Client: The target is Topoisomerase II, with this sequence: MRMTASLLMANPRDEEEDDMALLCCHGTAGEMFLMTRFPDEEELEITLGEEPYLLRDLKVTLSAKRLLVEVAARDADVFGGDDVLEIEHASDGADRAEIEETLRILLAGVGTLEIN

The starting nanobody is: EVQLVESGGGLVQPGGSLRLSCAASGFTIGRSIMGWFRQAPGQEREFVALILATKGATDYSDSAKGRFTISRDNAKNTVYLQMNSLKPEDTGVYFCAAILFPGSNQPHPPPLYWGQGTQVTVSS

Predicted complex (target, then binder):
Amino acid sequence: MRMTASLLMANPRDEEEDDMALLCCHGTAGEMFLMTRFPDEEELEITLGEEPYLLRDLKVTLSAKRLLVEVAARDADVFGGDDVLEIEHASDGADRAEIEETLRILLAGVGTLEIN
Amino acid sequence: EVQLVESGGGLVQPGGSLRLSCAASGFTIGRSIMGWFRQAPGQEREFVALILATKGATDYSDSAKGRFTISRDNAKNTVYLQMNSLKPEDTGVYFCAAILFPGSNQPHPPPLYWGQGTQVTVSS
Repeated sequence: MRMTASLLMANPRDEEEDDMALLCCHGTAGEMFLMTRFPDEEELEITLGEEPYLLRDLKVTLSAKRLLVEVAARDADVFGGDDVLEIEHASDGADRAEIEETLRILLAGVGTLEIN
Repeated sequence: EVQLVESGGGLVQPGGSLRLSCAASGFTIGRSIMGWFRQAPGQEREFVALILATKGATDYSDSAKGRFTISRDNAKNTVYLQMNSLKPEDTGVYFCAAILFPGSNQPHPPPLYWGQGTQVTVSS
């Protein structure tokens, strides 16, 4: 599954939402992708469209122009049968650094993060 | 009970302005993604604007950019859509929508709620 970010935003600690870590992508075709996690929880929640999923064993790759979210084959229902979501983005500088920090928090103990 | 109540629609001439309001109850809008969608007769509901609780981040459809502004007032638990330079193609029913952030021990609701809509008519 592929989408192009109209908005890609991250908050490593949302003080108004119980210090929740959040990554949000709104796609140019109206897609909504969320990654959320509360501190001290072992749960990562991914929402694509209207359906939330609790996932483990995922791999996320962040590069200059791509964010790849790879789920285990058993979880491919999250992306409609695909095991990869590819997000094209243009985030750089401080925005890129905040996305990296947030992804480290989101994935700690539940997945892997590759920065390219 | 989550409720979203839109108001502020009406009849306006081309080039005019309207401000829509969406009063939320049953949740705090600071715990949500709030948005506006619109639907003309015989057409699909289309995205207009959204606002995230955190950092005040916003996004707009191509047709809304430069003309519409989404904003929020957390103290009133209300989201607004300021619509300027209105055109006949903006005519439709405008819906407020909310995606609630899950809580760590809360049931995961259907993540998306809709208001009843408010009619906007732009005609000369």

All structures and binding outcomes discussed here are computed predictions, not measurements.

The first candidate is R31S/F101L/S104R. Binder R31 forms salt bridges with target E17 and D18, F101 rests on target M20 and L22, and S104 on target F38. What happens?

Consultant: It is predicted to bind better and becomes the best design so far. S31 hydrogen-bonds to target E17, and L101 stays against target M20. R104 lies along target D18 and F38 and forms a salt bridge with D40. A positive charge plausibly suits this acidic patch, though the three mutations share the credit.

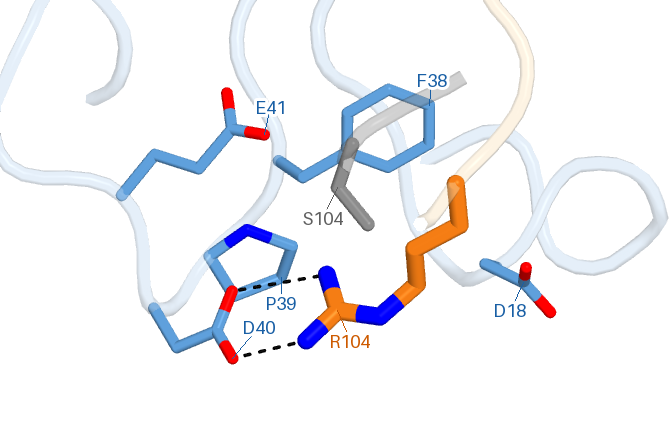
S104R near target D18, F38 and D40, with the old side chain gray, the new one orange and target residues blue. These views use one predicted model apiece and draw its polar contacts as dashes; the description keeps to bonds found in a majority of the models.

Client: Building on that, what about S31N/I99L/R104F? S31 and R104 have the contacts just described, and I99 in CDR3 touches target M32.

Consultant: Predicted affinity is about the same, so these mutations are not kept. N31 touches target E17 without the hydrogen bond, L99 only grazes target M32 and L34, and F104 retains target F38 but no salt bridge. The contacts don't explain why these losses cost so little.

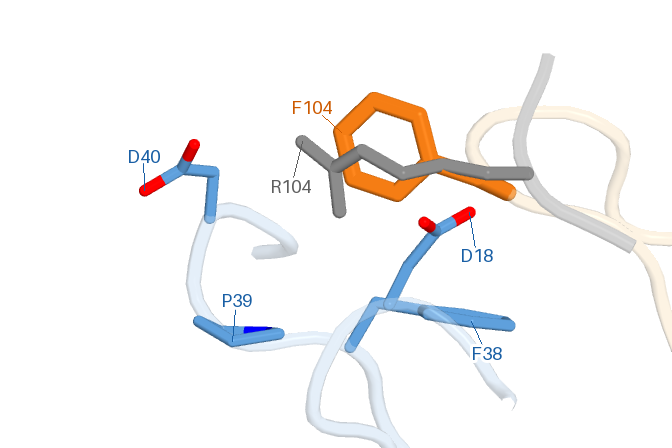
R104F beside target D18, F38 and D40.

Client: And L52V/Q106L/P109G? L52 in CDR2 sits against target L7, M9 and C24, while Q106 and P109 in CDR3 make no lasting contact.

Consultant: The calculation strongly favors it, making it the best design so far. V52 keeps target M9 and C24, while nearby binder T54 switches its hydrogen bond from target N11 to D14. L106 and G109 only brush the target. The smaller valine may let CDR2 settle better, but the CDR3 mutations could also matter through loop shape.

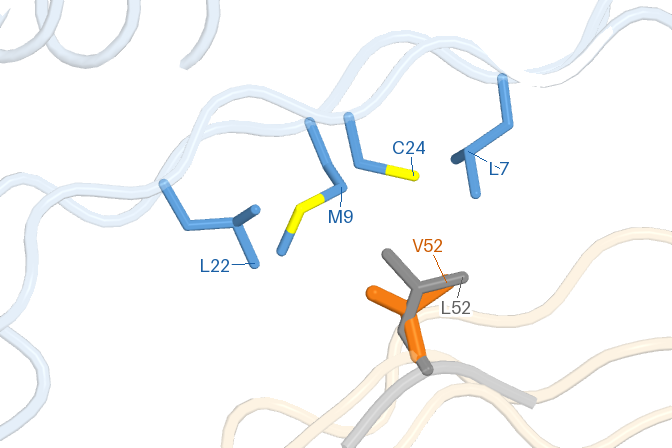
L52V among target L7, M9, L22 and C24.

Client: How does D59Y/R104Y/G109L fare? D59 in CDR2 hydrogen-bonds to target S6 and H26, R104 now pairs with target D40 and E41, and G109 skims target E45 and P52.

Consultant: It is predicted to bind far worse. The binder shifts, Y59 lies on target M9 without the old hydrogen bonds, and neither Y104 nor L109 holds a contact. Tyrosine is probably too bulky for the aspartate's polar site, though the lost salt bridges may contribute.

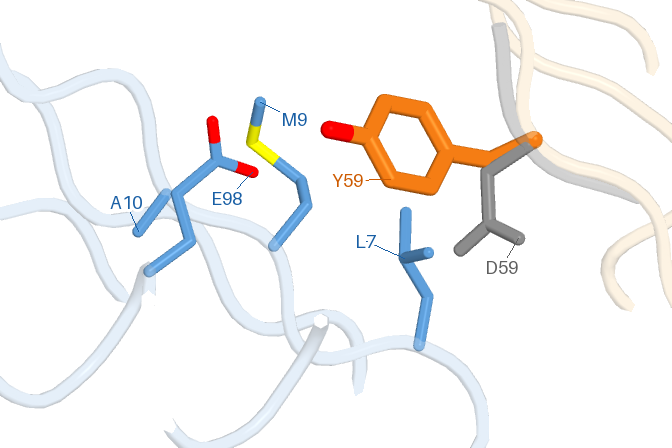
D59Y near target L7 and M9, with the old binder laid onto the new pose.

Client: Suppose the combination is D59Y/R104K/L112Y. D59 and R104 start as before, and L112 in CDR3 touches target E50.

Consultant: Predicted affinity is much lower, and the pose moves again. K104 keeps a salt bridge to target D40, and Y112 hydrogen-bonds to the backbone of target M32 and F33. Y59 meets target L7 and M9 but makes no hydrogen bond. Keeping the charge at 104 is not enough, which casts suspicion on D59Y.

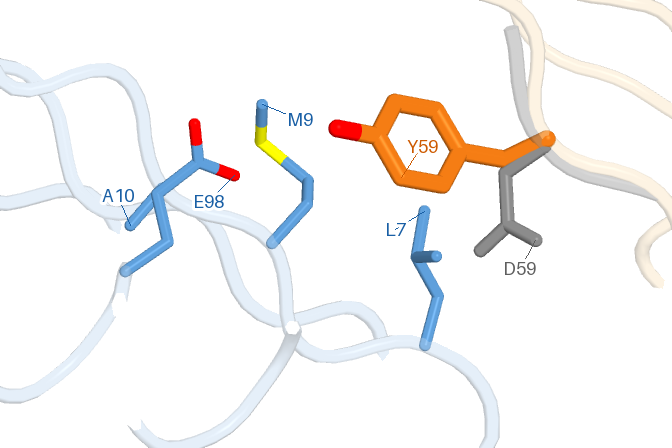
D59Y by target L7, M9 and A10, with the old binder superimposed on the new pose.

Client: What of T54S/D59E? T54 hydrogen-bonds to target D14 and touches E16, while D59 links target S6 and H26.

Consultant: This pair is expected to reduce affinity sharply. No reliable binding arrangement emerges, so there are no new contacts to read. Glutamate keeps the charge but adds length, so exact reach may matter at 59, although losing the threonine methyl could hurt too.

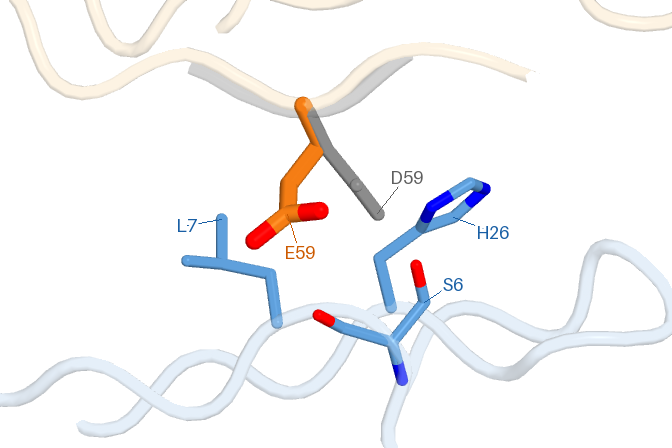
D59E near target S6, L7 and H26, with the variant laid onto the earlier design's pose.

Client: Consider L50R/D59Y/P107R. Binder L50 in CDR2 and D59 both contact target H26, and P107 grazes target E45 and L54.

Consultant: It is heavily disfavored by the calculation, and the binder cannot be placed with confidence. Two larger side chains may crowd target H26, but that is only an inference.

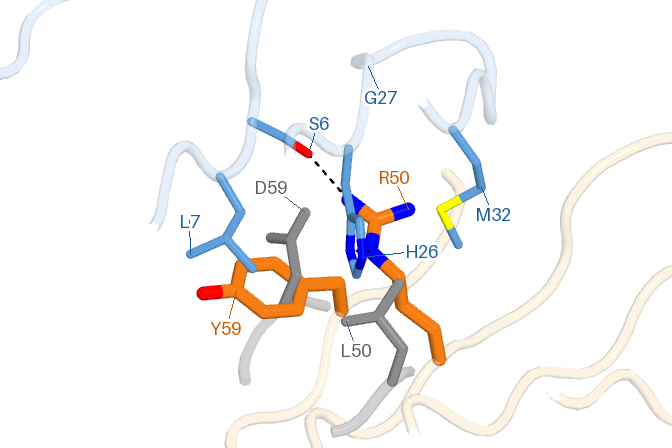
D59Y and L50R with target S6, L7, H26 and M32.

Client: What does I33M/L106N/L112D do? I33 in CDR1 rests on target M32 and L34, L106 brushes target E45, and L112 leans on target E50.

Consultant: It is predicted to impair binding. M33 keeps the same partners, but N106 and D112 have no stable ones, and the contacts of V52 with target C24 and L101 with target M20 disappear. Target E50 may repel the new aspartate.

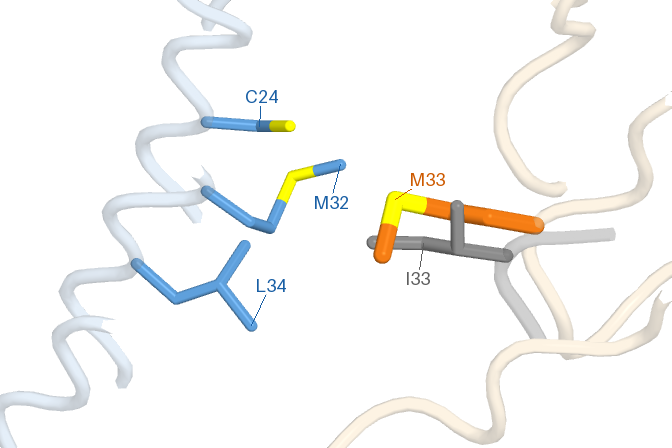
I33M beside target C24, M32 and L34.

Client: And P102V/N105R, both in CDR3? P102 touches target T36 and E45, whereas N105 has no regular partner.

Consultant: Predicted binding is essentially unchanged, so the best design so far stands. V102 only skims target E17, and R105 finds no lasting contact. The proline's contacts seem dispensable in this version of the loop.

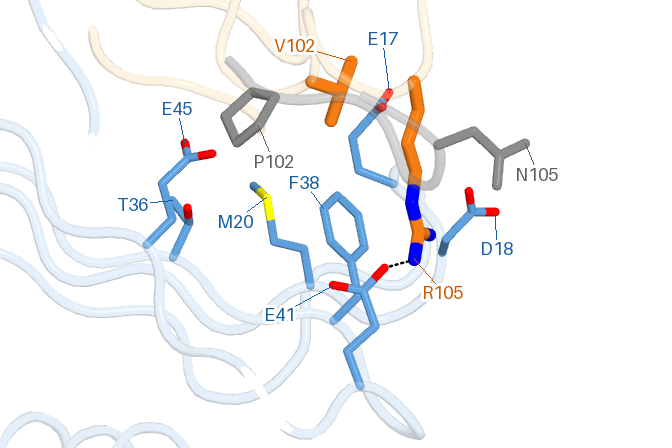
P102V and N105R with target E17, T36, F38 and E45.

Client: How about G103P/N105R? G103 makes only glancing contact with target F38, and N105 again has no partner.

Consultant: This candidate is expected to enhance affinity, and both mutations carry forward. P103 nestles against target T47 and P52, P102 moves onto target M20 and F38, and R104 gains a backbone hydrogen bond with target E45. R105 still holds nothing. Proline may stiffen the loop in a useful shape, though the added positive charge could help near this acidic surface.

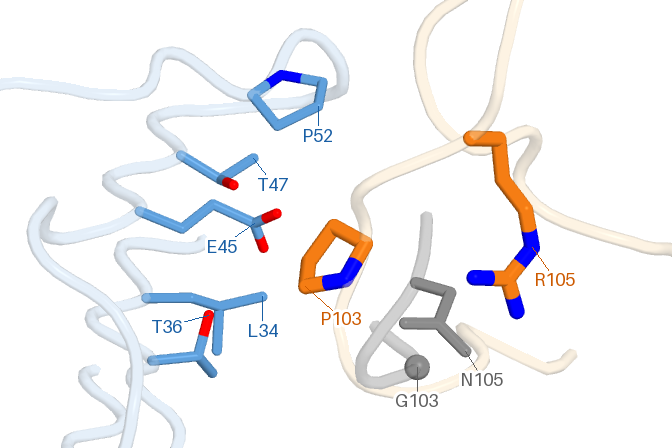
G103P and N105R with target E45, T47 and P52, the old binder laid onto the new pose.

Client: From there, what about K55W/D59N/P102N? K55 in CDR2 hydrogen-bonds to the backbone of target A10 and pairs with target E98. D59 bonds to target S6 and H26, and P102 touches target M20 and F38.

Consultant: It is predicted to bind much worse. W55 spreads over target M9, A10, N11 and L22 without the lysine's polar links. N59 bonds only to target S6, and N102 hydrogen-bonds to target E17. Binder V52 loses target M9 and C24, suggesting that the new bulk unsettles CDR2.

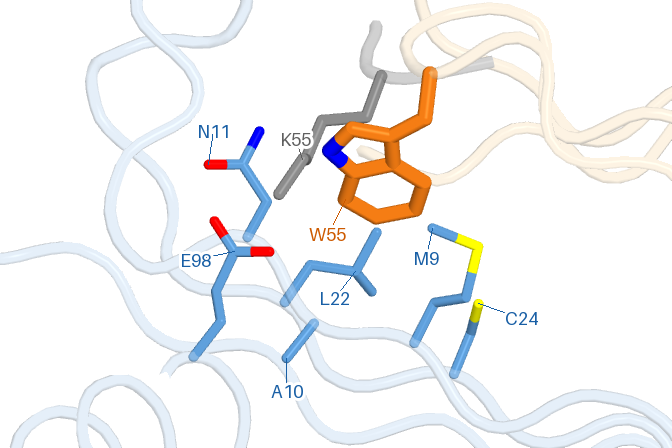
K55W among target M9, A10, N11, L22 and E98.

Client: What is the prediction for T54I/P102V? T54 hydrogen-bonds to target D14, and P102 lies on target M20 and F38.

Consultant: The calculation disfavors it. I54 touches target N11 and D14 but has no hydroxyl to donate a hydrogen bond. V102 meets target E17 and F38, while binder P103 loses target T47. Either the missing bond or a less well seated CDR3 could be responsible.

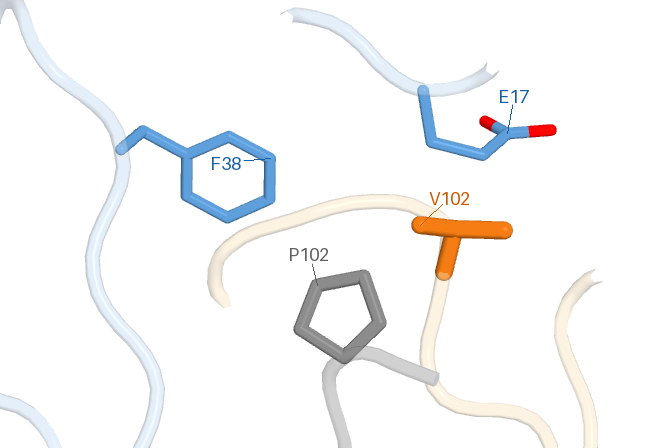
P102V near target E17 and F38, with the old binder superimposed on the new pose.

Client: Take L50Q/V52I/P110N. L50 rests on target H26, V52 on target M9 and C24, and P110 has no persistent contact.

Consultant: Predicted affinity is far lower, with no dependable pose. Polarity at 50 and extra bulk at 52 may spoil the fit of CDR2, and removing a proline may loosen CDR3. These effects cannot be separated.

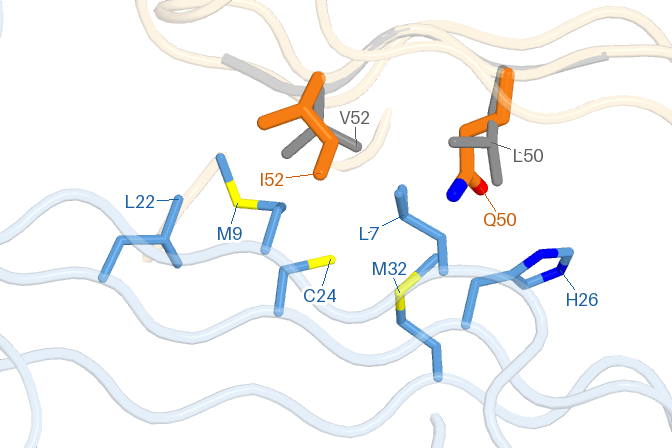
L50Q and V52I near target M9, C24 and H26, with the variant placed on the earlier design's pose.

Client: And T54I/P102V/H108R? T54 contacts target D14 and E16, P102 contacts target M20 and F38, and H108 has no steady partner.

Consultant: It is predicted to bind worse than the best design so far. I54 again lacks the hydrogen bond, V102 hardly reaches target F38, and binder P103 leaves target T47 and P52. R108 engages nothing and does not rescue the other two mutations.

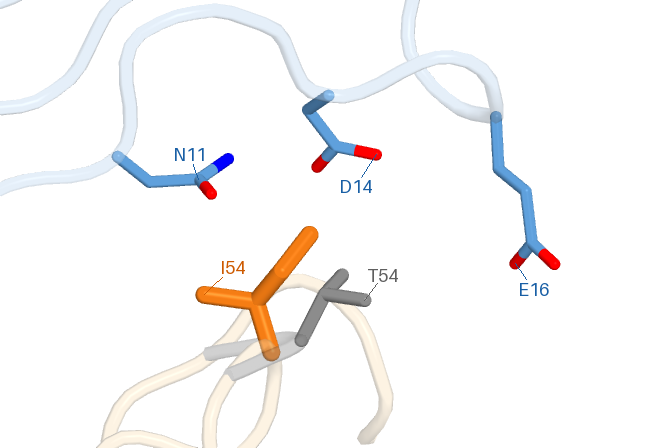
T54I beside target N11, D14 and E16.

Client: What comes of V52W/P103T/L112Y? V52 sits on target M9 and C24, P103 on target T47 and P52, and L112 now just brushes target E50.

Consultant: These are predicted to impair binding severely. W52 adds target A10 and L22, but binder T54 loses its bond to target D14, and T103 and Y112 make only faint contact. A large ring can touch more surface while displacing its neighbors, which may happen here, alongside the loss of the proline's contacts.

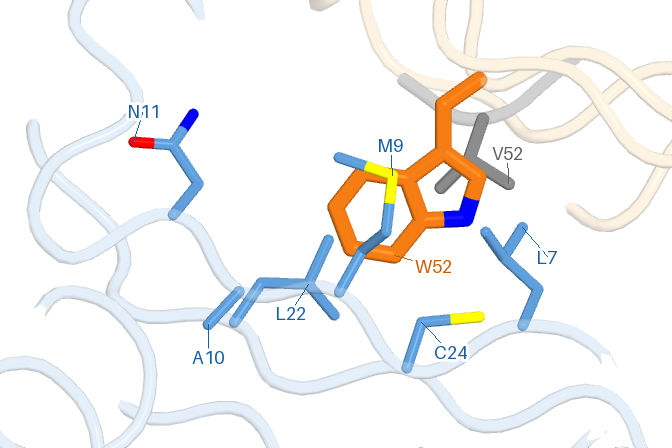
V52W among target M9, A10, L22 and C24.

Client: How does L101V/P102Q/P110N compare? L101 covers target M20 and L22, P102 covers target M20 and F38, and P110 holds no contact.

Consultant: It is expected to reduce affinity. V101 keeps the same partners, Q102 hydrogen-bonds to target E17, and N110 remains unengaged. Binder S31 loses its own bond to target E17, and V52 loses target C24, so the new bond may be merely a trade that costs some fit.

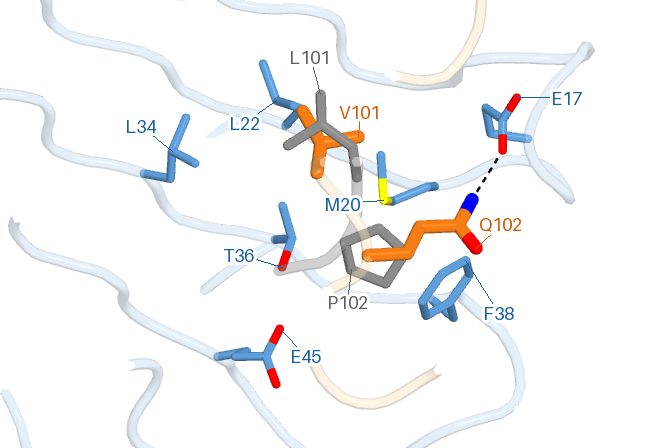
P102Q and L101V with target E17, M20, L22 and F38.

Client: What about V52M/L101Y/G109F? V52 contacts target M9 and C24, L101 contacts target M20 and L22, and G109 now has no stable partner.

Consultant: The calculation strongly disfavors this candidate. M52 and Y101 retain those partners, Y101 adds target E17, and F109 finds none. Binder I33 loses target L34, and K55 loses target M9. The larger side chains may disturb the fit, but the contacts don't explain so large a drop.

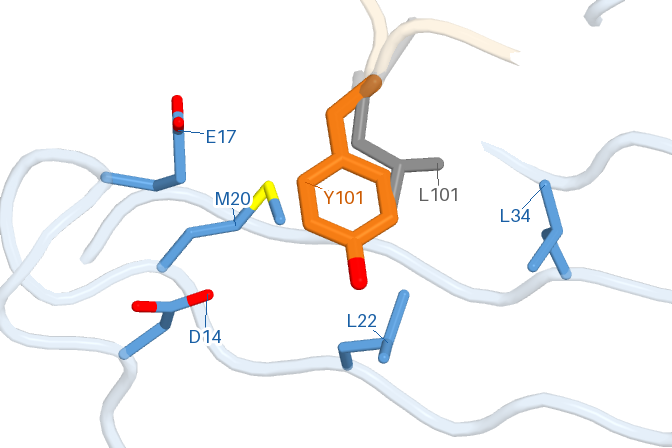
L101Y near target E17, M20, L22 and L34.

Client: And L50Q/P102K/P110N? L50 lies against target H26, P102 against target M20 and F38, and P110 is unengaged.

Consultant: It is predicted to bind far worse, and no trustworthy pose emerges. L50Q and P110N also appeared together in an earlier candidate without one, so either or both may be at fault. The lysine's effect is unknown.

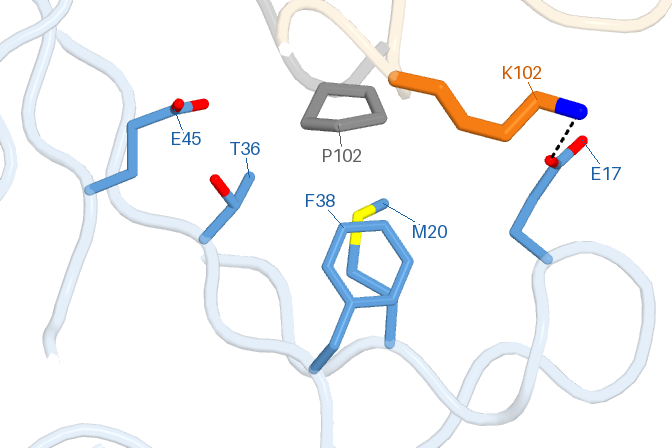
P102K with target E17, M20, F38 and E45.

Client: What happens with L50G/D59K/L101M? L50 touches target H26, D59 hydrogen-bonds to target S6 and H26, and L101 rests on target M20 and L22.

Consultant: Predicted affinity is much lower, and the binder shifts. G50 holds no contact, K59 bonds instead to the backbone of target L8, and M101 touches target M20 and T36. Framework F47 also leaves target H26. Removing the leucine side chain and reversing the charge at 59 probably dismantles the cluster around that histidine.

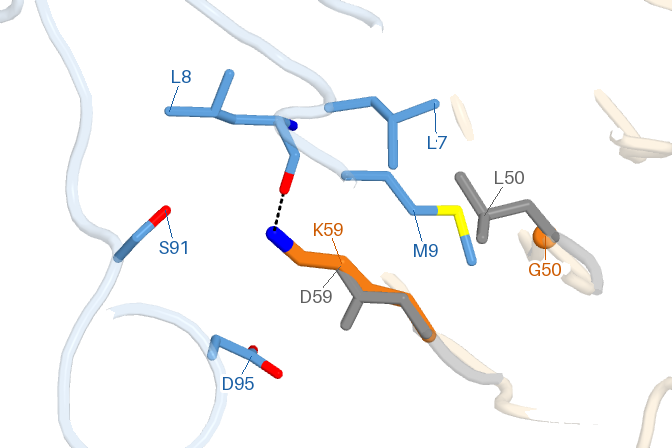
D59K and L50G with target L7, L8 and M9, the old binder laid onto the new pose.

Client: Which design is best overall?

Consultant: The one combining R31S/F101L/S104R, L52V/Q106L/P109G and G103P/N105R. It is predicted to bind far better than the starting nanobody, and its interface is modelled with confidence.

Its sequence is: EVQLVESGGGLVQPGGSLRLSCAASGFTIGSSIMGWFRQAPGQEREFVALIVATKGATDYSDSAKGRFTISRDNAKNTVYLQMNSLKPEDTGVYFCAAILLPPRRLPHGPPLYWGQGTQVTVSS

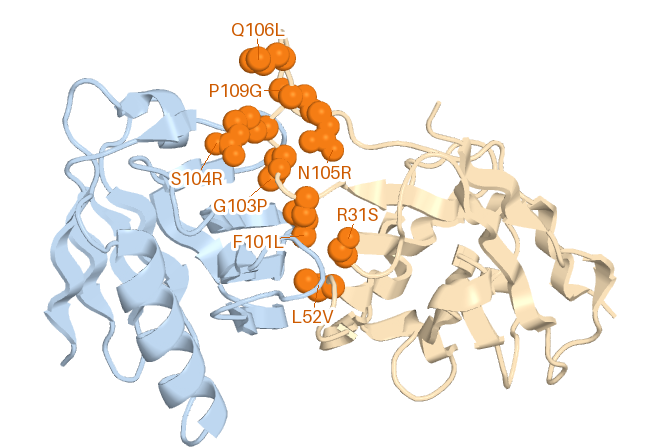
The whole final complex, with the target pale blue, the binder pale orange and side chains that differ from the start as orange spheres.

Client: So what does this target want from a binder?

Consultant: Since the mutations came in groups, preferences at single positions are inferences. The predictions favor a closely fitted CDR2. A short, acidic D59 hydrogen-bonds to target S6 and H26, while nonpolar F47 and L50 flank that histidine. A compact V52 sits on target M9 and C24, the T54 hydroxyl reaches target D14, and positive K55 pairs with target E98.

They also favor moderately sized hydrophobic side chains nearby: I33 on target M32 and L34, I99 on target M32, and L101 on target M20 and L22. A small, polar S31 bonds to target E17. In CDR3, P102 lies on target M20 and F38, P103 on target T47 and P52, and R104 pairs with target E41 and E45, though 102 and 104 each tolerated a substitution in earlier designs.

The calculation strongly disfavors every candidate that replaces D59 or L50 or enlarges V52, and it also disfavors those that replace T54, K55, P103, P110 or L112. Overall, the predictions favor keeping the polar anchors and a snug hydrophobic fit over adding bulk to touch more surface.